The target is a DUF7000 domain-containing protein: MGSFADSMKIYQAQLQRGHIQEAYQGLMAYFRDLRAHFKQAYQEVSVSSSIYYGYMDMTYFALVPPSLQRRKLKIAIVFVHELFRFEVWLSGANRDVQTKTWRWLKESGWQKYSLASNPSAVDYVIDHVLVEAPDFRDLDALTEQIESGTLAFIREVESFFAVERGYNQSSEQS

The starting design is a 67-residue minibinder: DSEIVDAGFSLYYFLKRNGVSKRIRNALLQIIGPLIMLFAPPEERPAYRSELFYAFMAEADDDDDDD

The site spans a tyrosine-rich target loop and the neighboring strands. Binder helix 2 meets the loop around target Y52 and Y55, while helix 3 reaches across target Y60, K74 and W89. All structures and changes in binding described here are computed, and none has been checked by experiment. Each round mutates the working design, the best binder so far.

## Round 1: Helix 3

Problem: What do L52->P and A58->G do together?

Solution: The variant is predicted to bind far worse, with no reliable placement on the target. Binder L52 originally rests against target Y52, while A58 only grazes target K74. Proline and glycine both tend to destabilize helices, so either could disrupt helix 3.

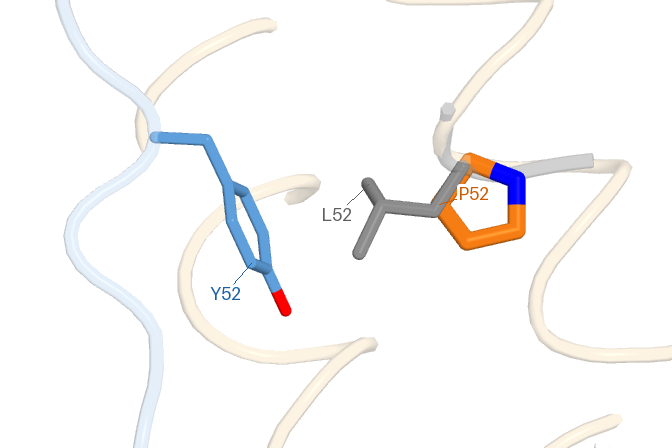
L52->P beside target Y52, with the old side chain gray, the new one orange and target residues blue. The close-ups each come from a single predicted structure, whose polar contacts are dashed; the text goes by what most predictions agree on, which may be fewer bonds.

## Round 2: Two helices

Problem: How does L29->V fare alongside F56->R?

Solution: The pair badly underperforms in silico, and its binding position is uncertain. Binder L29 hardly reaches target Y52, whereas F56 nestles among target S48, S50, I51, Y52, Y60 and F61. A charge in that aromatic pocket is the likelier problem.

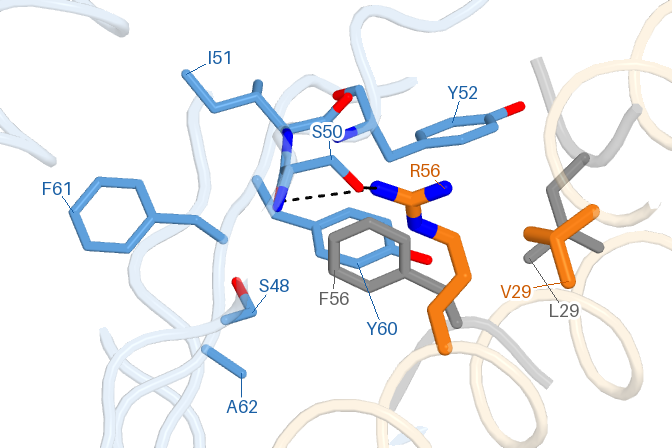
F56->R and L29->V, with target Y52, Y60 and F61.

## Round 3: Polar contacts

Problem: What follows from Q30->H with S50->A?

Solution: Predicted binding is far worse. Binder Q30 hydrogen-bonds to the backbone of target I51 and Y53, but histidine keeps only the Y53 bond. Binder S50 bonds to target R95 and D123, while alanine, lacking a hydroxyl, retains only D123 through a backbone bond and packing. Either loss could matter.

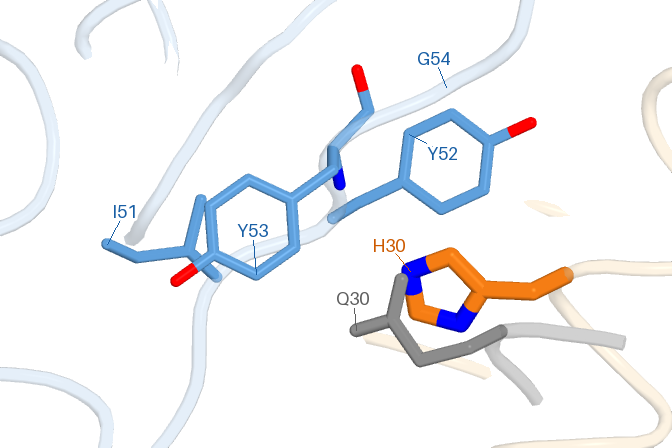
Q30->H beside target I51, Y52 and Y53.

## Round 4: Position 53

Problem: Can F53->H serve in helix 3?

Solution: It is predicted to bind far worse. Histidine adds hydrogen bonds to target S91 and the D123 backbone, but gives up phenylalanine's packing against target Y60 and A76. Binder S50 also loses its bond to target D123. The pocket apparently needs a larger, nonpolar ring.

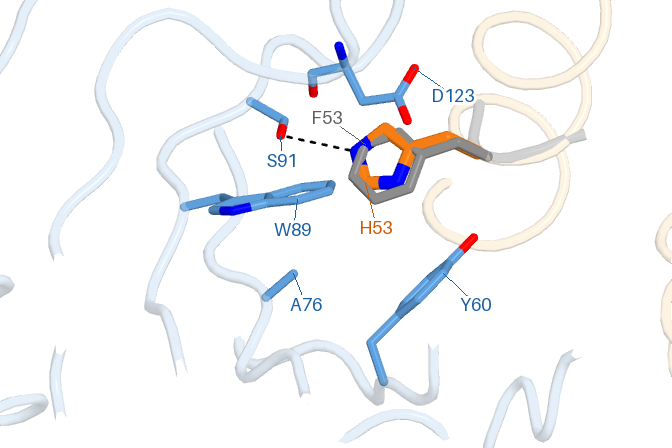
F53->H among target Y60, A76, W89, S91 and D123.

## Round 5: Position 56

Problem: What does F56->R do alone?

Solution: It underperforms sharply in silico. Arginine hydrogen-bonds to target S50 and the I51 backbone, but loses target S48 and F61, and binder Q30 loses its bonds to the loop. The new polar contacts seem poor compensation for a buried ring.

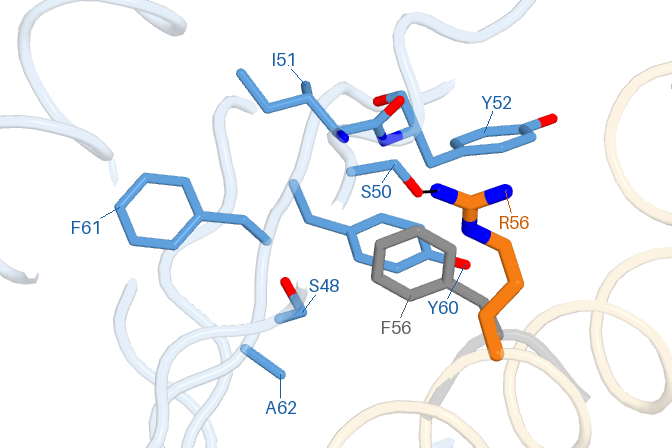
F56->R near target S50, I51, Y52 and Y60.

## Round 6: Position 60

Problem: Does A60->H change anything?

Solution: Predicted binding stays about level, so the working design stands. Histidine touches target S48 as alanine does, but the backbone hydrogen bond to target S46 disappears. There appears to be room here for a larger side chain.

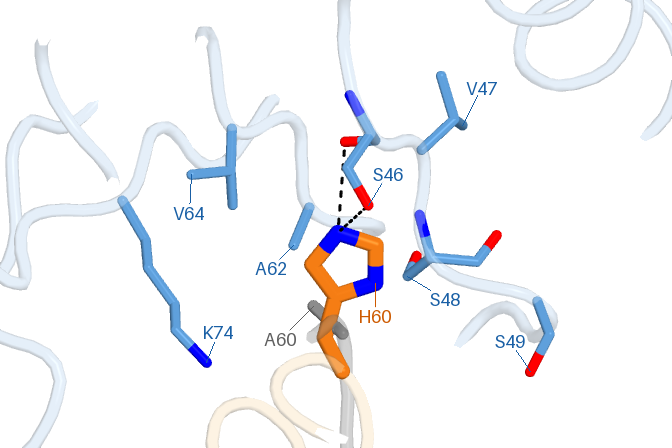
A60->H near target S46 and S48.

## Round 7: Tyrosines

Problem: What happens with N26->Y and Y54->Q?

Solution: The pair outperforms in silico and becomes the working design. In helix 2, Y26 replaces a hydrogen bond to target S50 with packing. In helix 3, Q54 merely brushes target R95, surrendering tyrosine's contacts with target A93, N94 and Q98. These contacts do not explain the gain, and neither mutation can be credited alone.

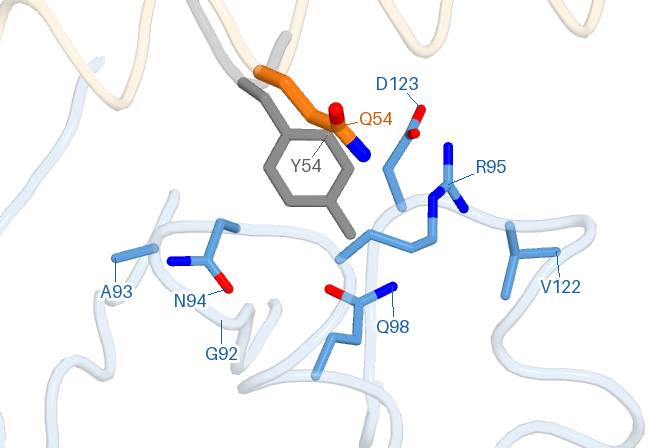
Y54->Q near target A93, N94, R95 and Q98.

## Round 8: Helix 2 and the tail

Problem: How do Q30->E and D67->G fare?

Solution: They are predicted to bind worse. Glutamate keeps the bond to the target Y53 backbone but loses I51, plausibly because it cannot donate a hydrogen bond. Glycine at the binder's tail removes a salt bridge to target R35, which may also contribute.

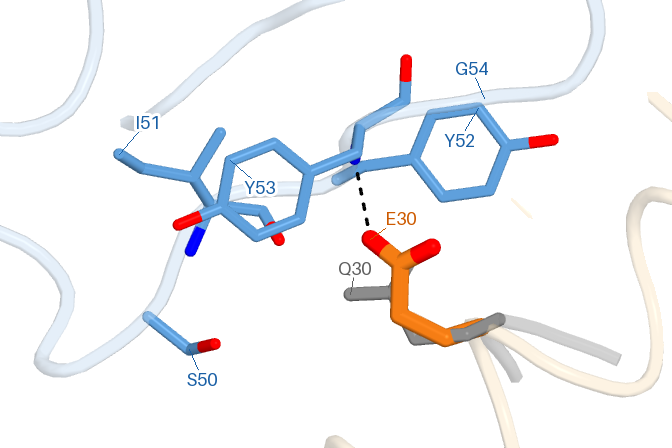
Q30->E beside target I51, Y52 and Y53.

## Round 9: Position 30

Problem: What about Q30->N?

Solution: This variant is predicted to bind better and is carried forward. The shorter amide preserves the bonds to the target I51 and Y53 backbone and the packing against target Y52. Binder Y26 now reaches target S49, and binder A60 bonds to target S46, suggesting a snugger fit.

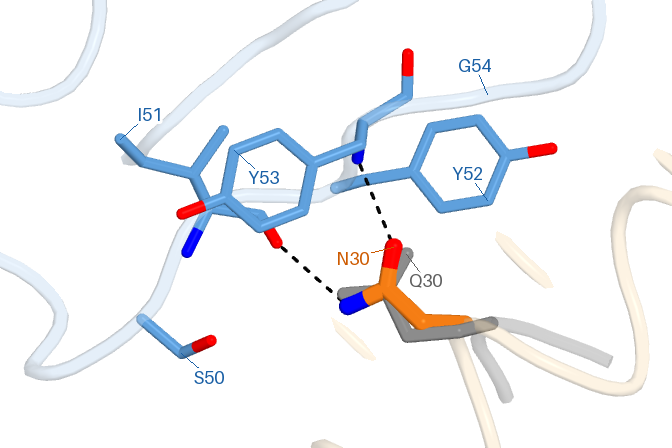
Q30->N beside target I51, Y52 and Y53.

## Round 10: Rings in helix 3

Problem: What results from F56->Y with A58->Y?

Solution: The design falls far behind in silico. Binder Y56 hydrogen-bonds to target S48 and the S50 backbone but leaves I51, while Y58 only skims target K74 and A93. Binder A60 loses target S46 and S48, so the added bulk may shift the helix.

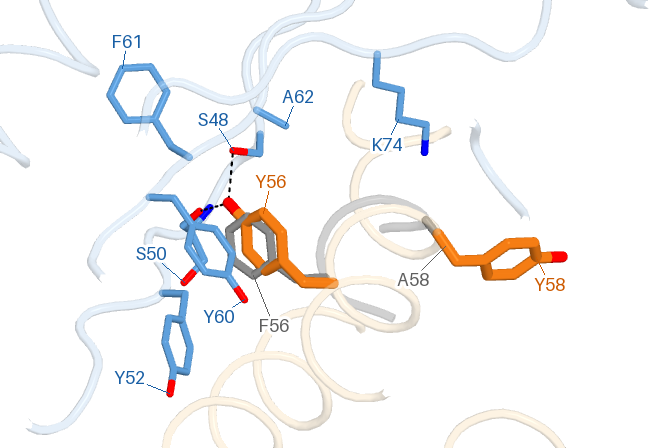
F56->Y and A58->Y, with target S48, S50, Y60 and K74.

## Round 11: Positions 37 and 56

Problem: How does the binder respond to M37->P and F56->M?

Solution: It is predicted to bind far worse. Binder M56 retains only target Y52 and Y60, apparently filling the pocket less well than phenylalanine. Binder P37 keeps target Y55, loses target D57 and may kink helix 2.

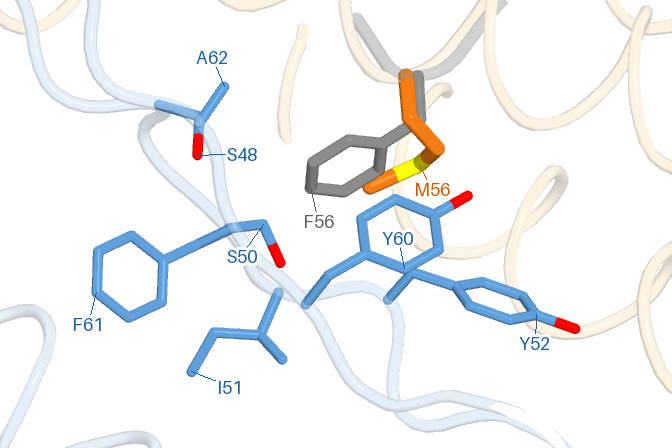
F56->M among target Y52, Y60 and F61.

## Round 12: Side-chain sizes

Problem: What comes of L52->A with A60->M?

Solution: The combination outperforms in silico and is the new working design. Binder A52 still touches target Y52. Binder M60 trades a backbone hydrogen bond for packing across target S46, V47, S48, A62, V64 and K74. Binder R49 gains a salt bridge to target D57, and binder F53 a backbone bond to target Y60. Methionine filling a largely nonpolar hollow is a plausible cause, though it is not tested alone.

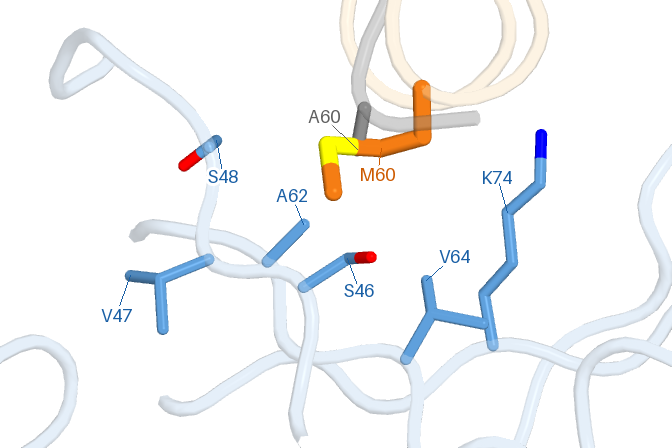
A60->M among target S46, V47, S48, A62, V64 and K74.

## Round 13: Helix 1

Problem: Does N18->E matter?

Solution: Predicted binding is essentially unchanged, and the mutation is not kept. Neither side chain makes lasting contact with the target.

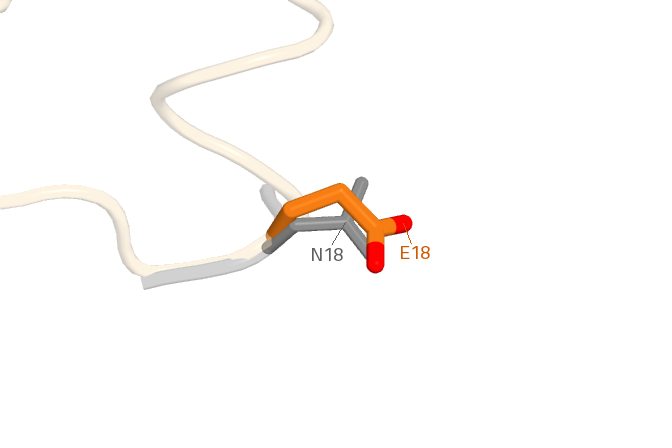
N18->E, with no target residue close enough to draw.

## Round 14: Position 34

Problem: What is the effect of P34->R?

Solution: It underperforms in silico. Arginine lies against target Y55 as proline does, but binder R49 and F53 lose their bonds to target D57 and Y60. Proline may shape helix 2 in a way that positions the rest of the binder.

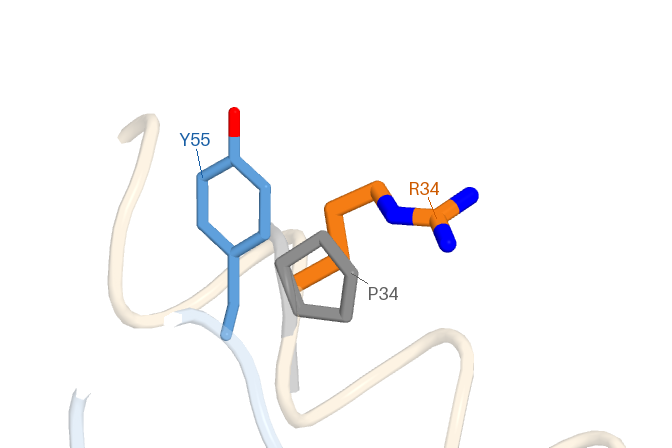
P34->R beside target Y55.

## Round 15: Helix 2

Problem: And if R25->I accompanies P34->R?

Solution: The pair is predicted to bind far worse, and no dependable binding arrangement emerges. Binder P34 originally sits against target Y55, but R25 has no persistent target contact, so contacts do not explain the steeper decline.

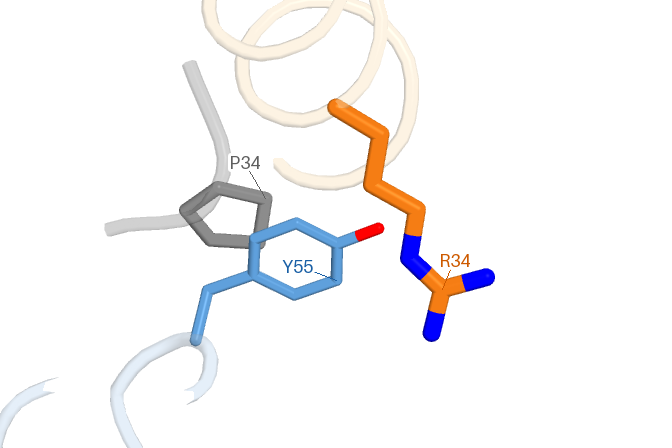
P34->R beside target Y55, overlaid on the working design's pose.

## Round 16: Methionines

Problem: What do M37->G and M57->L do?

Solution: The variant roughly ties in silico and is not adopted. Binder G37 nearly loses target Y55. Binder L57 keeps its packing and backbone bond with target K74 but leaves target A62 and A76. The lost contacts seem dispensable in this combination.

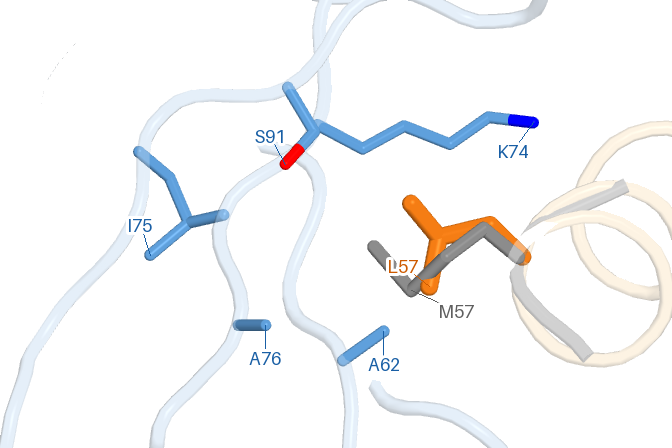
M57->L near target A62, K74 and A76.

## Round 17: Position 49

Problem: How does R49->P fare?

Solution: Predicted binding drops steeply. The salt bridge to target D57 vanishes, and proline scarcely reaches target D123. Binder A52, F53 and M57 also lose contacts, suggesting that helix 3 is disturbed beyond the missing charge.

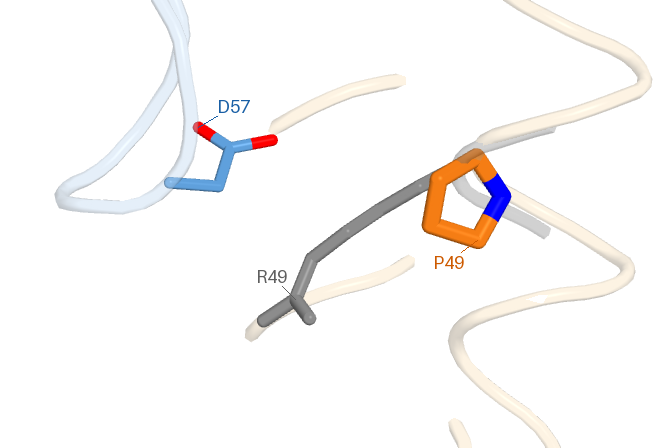
R49->P beside target D57.

## Round 18: Positions 33 and 50

Problem: What follows from G33->F with S50->N?

Solution: They underperform by a wide margin in silico. Binder F33 presses on target Y52 where glycine hardly touches, and binder P34 moves off target Y55. Binder N50 bonds to target D123 but loses R95. Either crowding or the lost bond could be responsible.

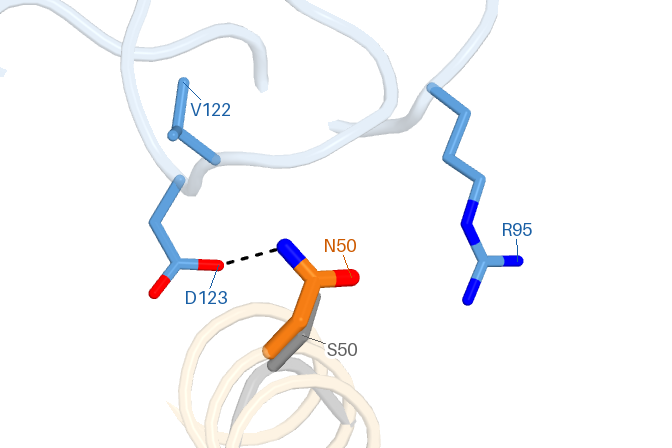
S50->N near target R95 and D123.

## The resulting binder

The best design carries N26->Y, Q30->N, L52->A, Y54->Q and A60->M. It has a confidently modelled interface and is predicted to bind far better than the start.

Its sequence is: DSEIVDAGFSLYYFLKRNGVSKRIRYALLNIIGPLIMLFAPPEERPAYRSEAFQAFMAEMDDDDDDD

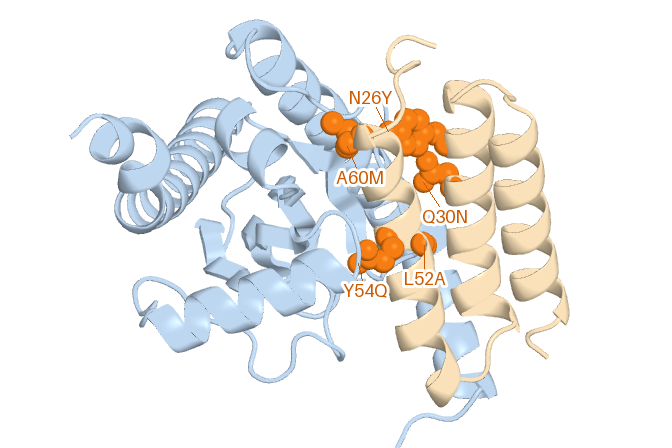
The final complex, with the target pale blue, the binder pale orange and side chains that differ from the start as orange spheres.

The predictions favor a nonpolar core on binder helix 3: F53 against target Y60, A76 and W89, F56 among target Y52, Y60 and F61, and M60 reaching target V47 and V64. Polar contacts surround it, with binder R49 meeting target D57, S50 meeting target R95 and D123, and D61 meeting target K74. On helix 2, they favor a short amide at 30 for the loop backbone and proline at 34 against target Y55. Binder Y26, A52 and Q54 are supported only in combination, while positions 18, 37 and 57 tolerate some change.

The predictions disfavor polar replacements for either core phenylalanine, even when these add hydrogen bonds. Every variant that introduces a helical proline or replaces binder S50 also fares poorly in silico, although most carry a second mutation.